Residue replacements in a minibinder against a hemerythrin domain-containing protein

Target, a hemerythrin domain-containing protein from a Parendozoicomonas species: MNCVNQCYFDQAKIRPVGQISVYPGFSSYDERLTKVLNHEHREILATYIELSLGCKKGNANNGQLLVRFTNQLKNHFILEDSKLYPNLFKGLKEYPSSKAIIENVSMRMHNASQKIAQFLQETKSTEMCDRDWSHFEIKLSAIGKSLKERVDLEEQVLFPIYDDLHHF

Starting minibinder: SESEEESERAIAAWLAFFRFIAEAVGDEDVTEFVAEIEEVASSDSPERVEGARELERRLPELDQPGVNVLLAVGLRRLIRASQ

Co-folded model of the target and the binder:
């Protein structure tokens, strides 16, 4: 079942009558976006934990977990780069210094995301023995720390700014 | 508790972002204002709420209207996390 790429956006257009969240002028703000991104954060961190444990204790499915983790991150970063950050910039149009600050954060996030995604893409193509998985876990731990810091910044700071721009 | 952990997470994230704002702007008054926020954030919850509300009232005194919107959002979140 592939719910991430298709279900979230297609099902958002198909809602029960009377439960529809009405957003006037639905051009730049989508109140569902941060809920979707929060869900993706939870999925990514859960896969990270499962992969990290598998690297430490041995797991026949480590290769599949690495592919899943890599794809989850790539799809998540695409959604943020295409929806979250452009709408933050648009909402801060009247506040150029604030817009420049968020653009700087976005560039840092994009650069870090590309480095992580490239490393994972290269690693998933490599046959790995148990020793290789143990060495990979060291790098995965650093990636996990970086992801947790990014998730905290997004959930605690950027998502609230995104949501609050509707009410300025 | 889980609620206290979430509050500490929010406070820590906003303190990191406030420092980033101060660095990005490079203005002495903004840098000092952020330092005051950090001192307030280290206080106990009742003092933290009171201090953050005072800083919010002083915010228009900064001649940086472009960044004041982010500082205002942050101060409100600091208050919310402290209640």

All structures and outcomes were computational predictions, and none was confirmed by experiment.

1. G66V replaced a glycine in binder helix 4 whose backbone hydrogen-bonded to target Ser98. Predicted binding was much weaker, and the starting design remained the running best. No reliable complex emerged, perhaps because a branched side chain obstructed the close approach of the two backbones.

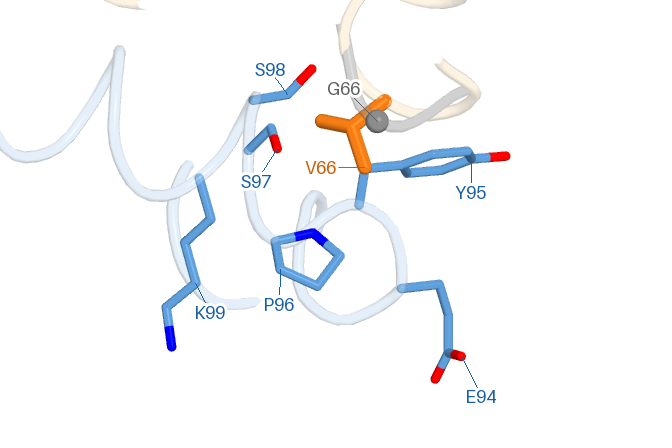
G66V overlaid on the earlier pose near target Tyr95, Ser97 and Ser98, with the old side chain gray, the new one orange and target residues blue. Here and below, any dashes link polar atoms that lie close in one sampled model; the description keeps to bonds found in a majority of the models.

2. F20E removed a helix 1 ring that lay against target Ile101, Asn104, Val105 and Arg108. Predicted affinity was higher, making this candidate the running best. Glu20 formed a salt bridge with target Arg108, which apparently outweighed the lost packing and the loss of binder Arg9's bridge to target Glu155.

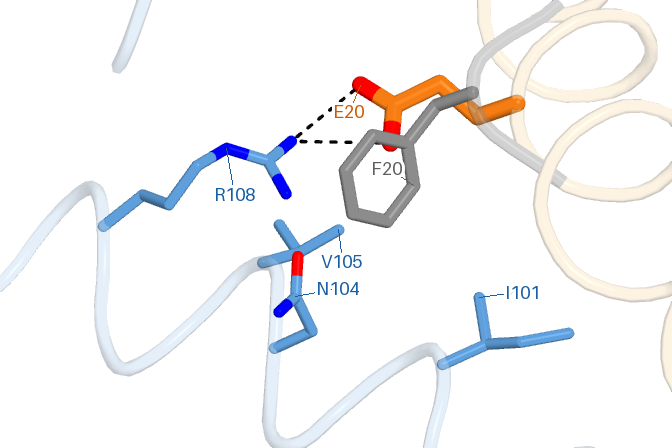
F20E with target Ile101, Asn104, Val105 and Arg108.

3. V69F enlarged a helix 4 residue that touched target Tyr95. The replacement was predicted to be helpful and was carried forward. The binder shifted, Phe69 met target Leu92, Asp164, Leu165 and Phe168, and binder Phe17 gained target Val105 and Ile161, although Gly66 lost a hydrogen bond to target Ser98. Broader nonpolar contact probably explained the gain.

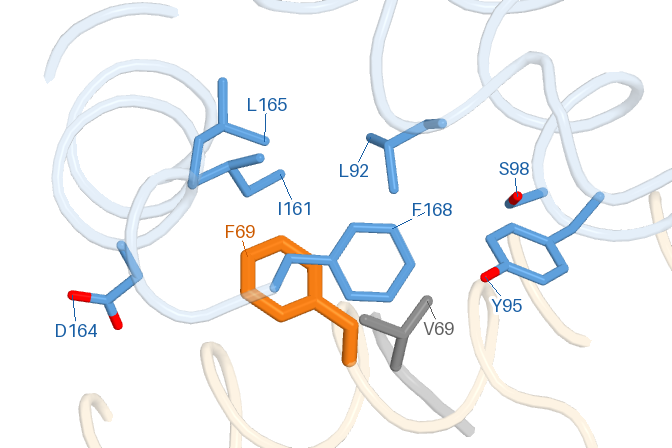
V69F with target Leu92, Tyr95, Asp164, Leu165 and Phe168.

4. R77Q replaced a helix 4 arginine that was hydrogen-bonded to target Gln156. Predicted affinity was essentially unchanged, and the running best stood. Gln77 rested on target Pro160 instead, suggesting an even trade.

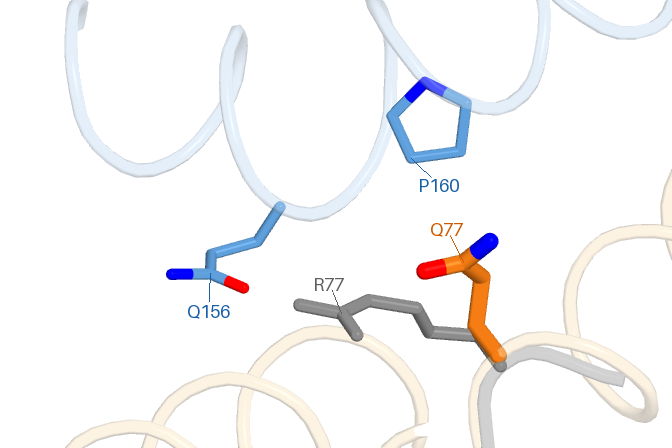
R77Q with target Gln156 and Pro160.

5. In A10S+G66F+R76Q, the original Ala10 grazed target Gln156, Gly66 lay loosely beside target Tyr95 and Ser98, and Arg76 formed a salt bridge with target Asp164. Predicted binding was weaker, so the candidate was dropped. Ser10 hydrogen-bonded to target Gln156 and Phe66 contacted target Tyr95, Ser98 and Phe168, but Gln76 had no lasting partner. The lost bridge or the bulk at position 66 could have been responsible.

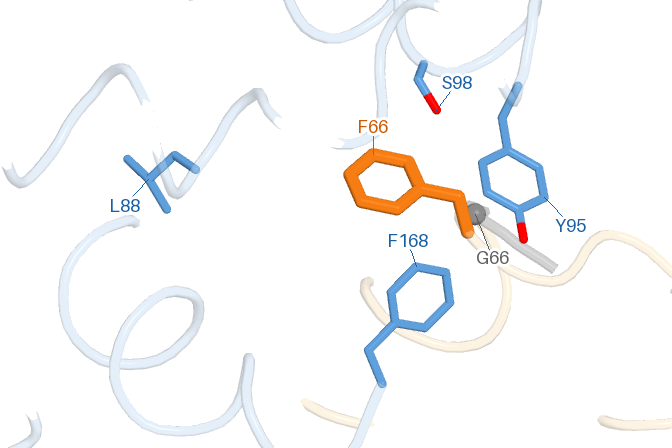
G66F with target Leu88, Tyr95, Ser98 and Phe168.

6. E6K+F17L+F69H changed a helix 1 glutamate with no stable target contact and two rings: Phe17, on target Ile101, Val105, Val157 and Ile161, and Phe69, on the patch around target Leu165. The combination was predicted to be harmful and was not kept. Lys6 approached the like-charged target Arg42, Leu17 retained only target Val105, and His69 moved to target His167 and Phe168, hydrogen-bonding to the former's backbone. Repulsion and reduced nonpolar packing may both have contributed.

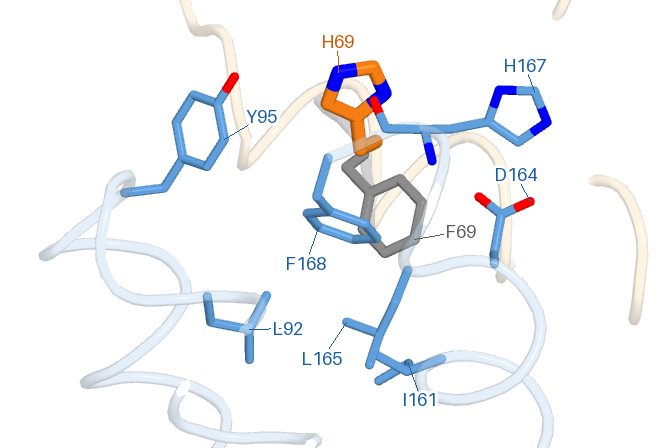
F69H with target Leu92, Leu165, His167 and Phe168.

7. Q64N+F69P+R77Q replaced a loop glutamine hydrogen-bonded to target Ser97, the ring covering target Leu92, Asp164, Leu165 and Phe168, and the arginine bonded to target Gln156. Predicted affinity rose, and all three entered the running best. Asn64 made no persistent contact, Pro69 sat against target Tyr95 and Phe168, and Gln77 touched target Pro160. Binder Gly66 regained its hydrogen bond to target Ser98, while Leu70 and Val73 added target Ile102 and Phe168, respectively, although Phe17 lost some packing. Proline, often tolerated near the start of a helix, may have helped seat helix 4, but its contribution was not isolated.

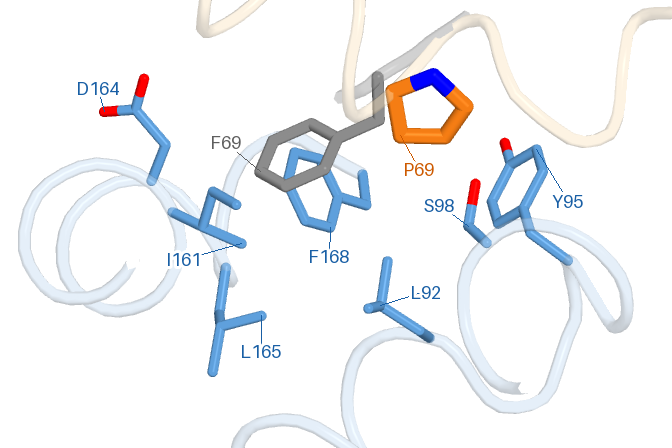
F69P with target Leu92, Tyr95, Leu165 and Phe168.

8. L70V shortened a helix 4 side chain nestled among target Ser98, Ile101, Ile102 and Ile161. Predicted affinity was lower, and leucine was retained. Val70 only brushed the surface, and was probably too short to fill this hydrophobic site.

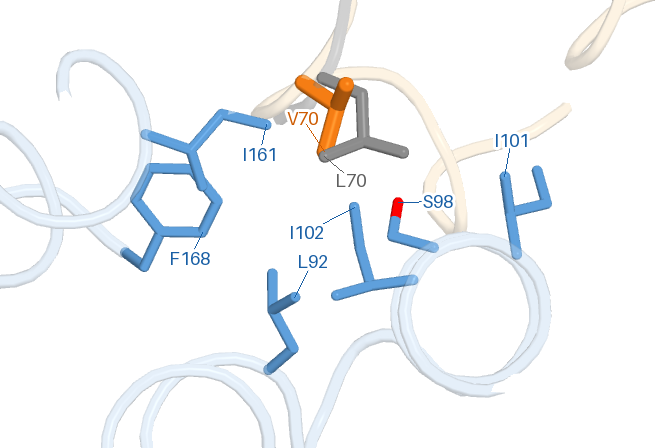
L70V with target Ser98, Ile101, Ile102 and Ile161.

9. E20R reversed the charge of the residue paired with target Arg108. The change was predicted to be very harmful and was discarded. Arg20 touched target Val105 but placed a positive charge beside target Arg108, presumably turning attraction into repulsion.

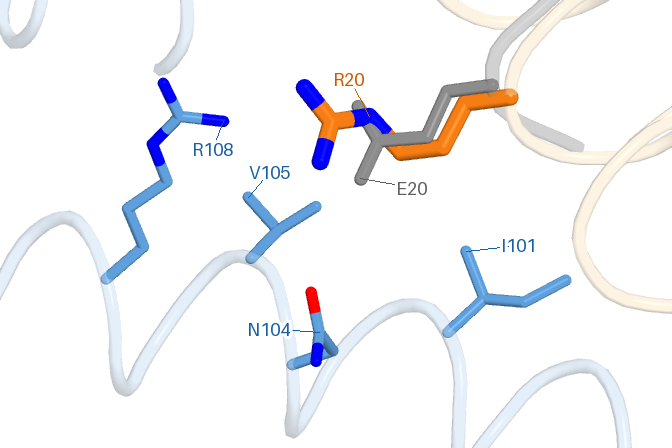
E20R with target Val105 and Arg108.

10. P69I replaced the proline lying against target Tyr95 and Phe168. Predicted binding weakened, leaving the running best in place. Ile69 contacted target Tyr95 and Leu165, but binder Leu70 lost target Ile102 and Val73 lost target Phe168. The new contact seemingly came at the expense of the rest of helix 4.

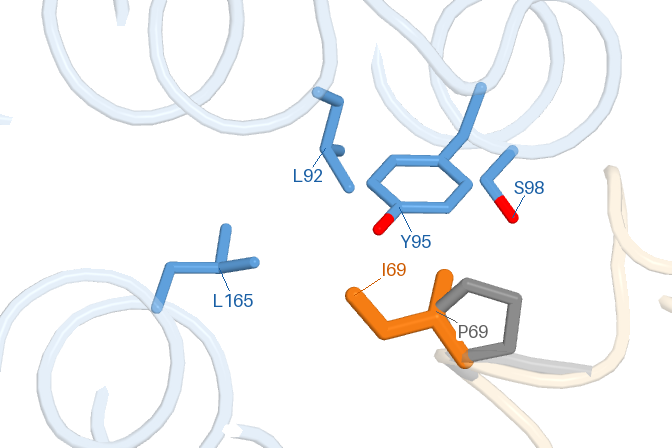
P69I, with the old binder overlaid on the new pose, near target Tyr95 and Leu165.

11. A10H enlarged a helix 1 alanine that scarcely reached target Gln156. It was predicted to be harmless but no improvement, and was not adopted. His10 lay against target Gln156 and hydrogen-bonded to it, perhaps merely replacing bonds that both had made with water.

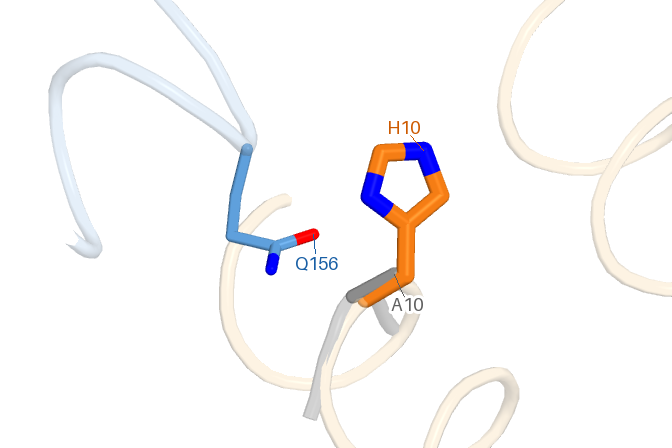
A10H with target Gln156.

12. A10Y+W14N+G66L altered that same alanine, the glycine bonded to target Ser98, and helix 1 Trp14, which bonded to the backbone of target Gln156 and covered target Val157 and Ile161. Predicted affinity fell sharply, and the candidate was set aside. No dependable pose was obtained. Loss of the large indole ring and crowding at position 66 were plausible causes that could not be separated.

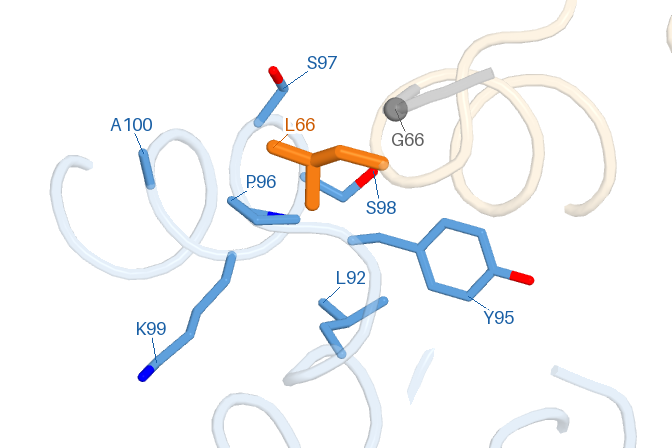
G66L overlaid on the earlier pose near target Tyr95, Ser97 and Ser98.

13. E38A removed a helix 2 charge that had no regular contact with the target. Predicted binding stayed about the same, and the running best was unchanged. Ala38 also lacked a partner, consistent with a position outside the interface.

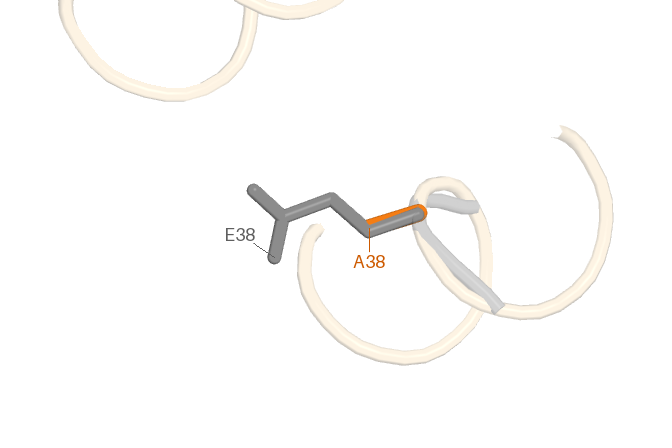
E38A, with no target residue near enough to be drawn.

14. F17L+L70I+Q77Y replaced Phe17, then on target Ile101 and Val157, Leu70, among target Ile101, Ile102 and Ile161, and Gln77, on target Pro160. Predicted binding was far weaker, and none was carried forward. The complex could not be modelled with confidence. Reshaping two central hydrophobic residues may have spoiled the fit, although Tyr77 could also have contributed.

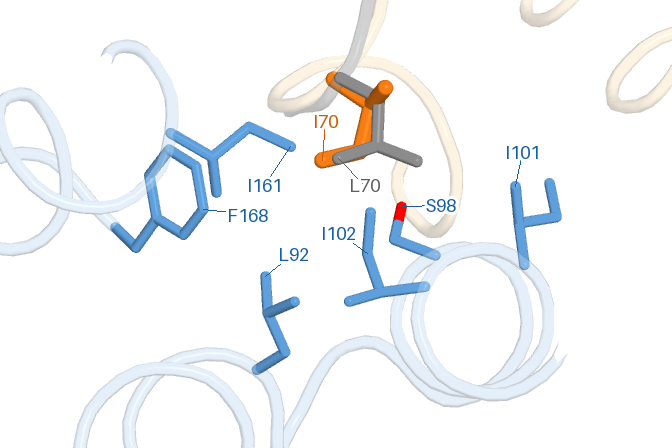
L70I with target Ser98, Ile101, Ile102 and Ile161.

15. P69R put a long, charged side chain in place of the proline on target Tyr95 and Phe168. Predicted affinity was lower, so proline stayed. Arg69 formed a salt bridge with target Asp164 and hydrogen bonds to the backbones of target Gly91 and Leu165. However, binder Gly66 lost a hydrogen bond to target Ser98, Leu70 lost target Ile102, and Ala24 lost target Ile101. As with isoleucine, the new contacts apparently failed to offset losses elsewhere.

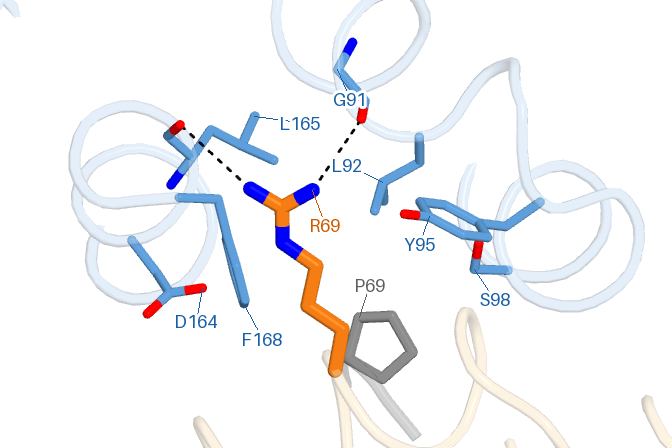
P69R with target Gly91, Asp164, Leu165 and Phe168.

16. V67M+P69H+L70V changed helix 4 residues that touched, respectively, target Ser97, target Tyr95 and Phe168, and the target isoleucine cluster. The set was predicted to be strongly harmful and was rejected. Met67 reached target Ile101 and His69 hydrogen-bonded to target Tyr95, but Val70 made only glancing contacts. Binder Phe17 and Ala24 lost target Ile101, and Gly66 lost a hydrogen bond. L70V had been unfavorable alone, and the larger drop suggested an added cost from the other replacements.

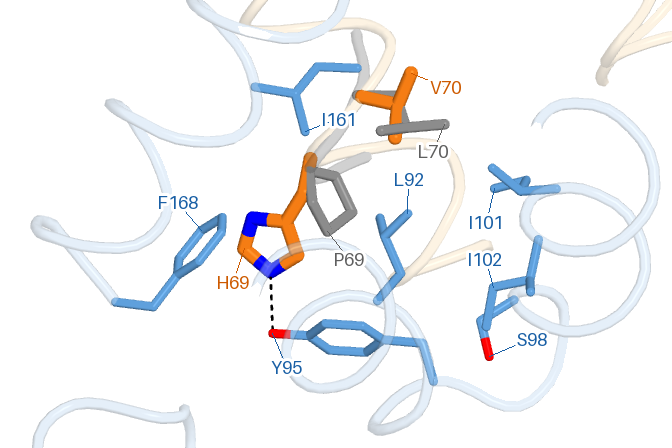
L70V and P69H with target Tyr95, Ile101, Ile161 and Phe168.

17. V67T gave the residue resting on target Ser97 a polar side chain of similar size. The predicted effect was neutral, and valine was kept. Thr67 lightly touched target Ser97, Ser98 and Ile101, suggesting that the original packing mattered little.

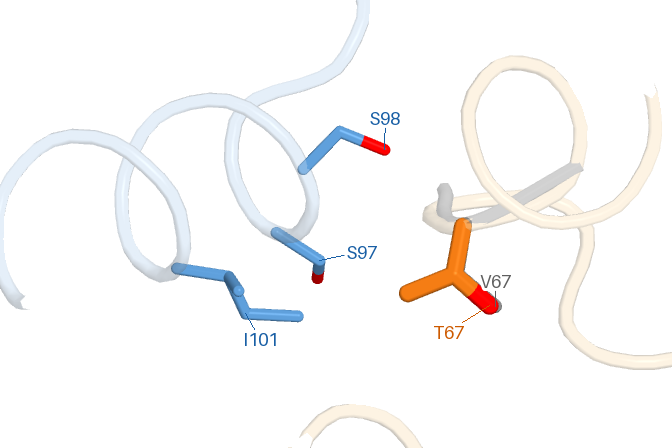
V67T with target Ser97, Ser98 and Ile101.

The best design overall was candidate 7, which differed from the start by F20E+Q64N+V69P+R77Q. Its interface was modelled with confidence, and its predicted binding was much stronger than that of the starting design.

Final sequence: SESEEESERAIAAWLAFFREIAEAVGDEDVTEFVAEIEEVASSDSPERVEGARELERRLPELDNPGVNPLLAVGLRQLIRASQ

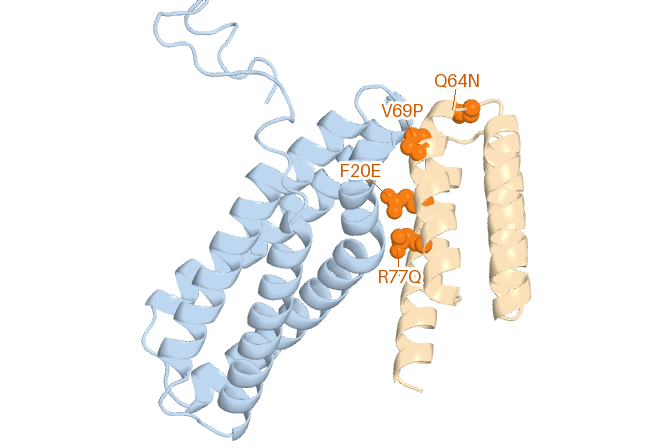
The whole final complex, with the target pale blue, the binder pale orange and side chains that differ from the start as orange spheres.

The predictions favored a binder whose helices 1 and 4 covered the target's nonpolar Ile101, Ile102, Val157 and Ile161. Binder Leu70 needed its reach, and Trp14 and Phe17 supplied large aromatic surfaces, although these two were changed only in combinations. Acidic Glu20 suited target Arg108, while binder Arg9 and Arg76 paired with target Asp152 and Asp164. Gly66 allowed backbone hydrogen bonding to target Ser98, and compact Pro69, against target Tyr95 and Phe168, outperformed isoleucine and arginine. Binder positions 10, 38, 67 and 77 tolerated the single replacements tried. The predictions disfavored a positive charge at position 20, added bulk at 66, a shorter side chain at 70, and new contacts at 69 that loosened the rest of helix 4.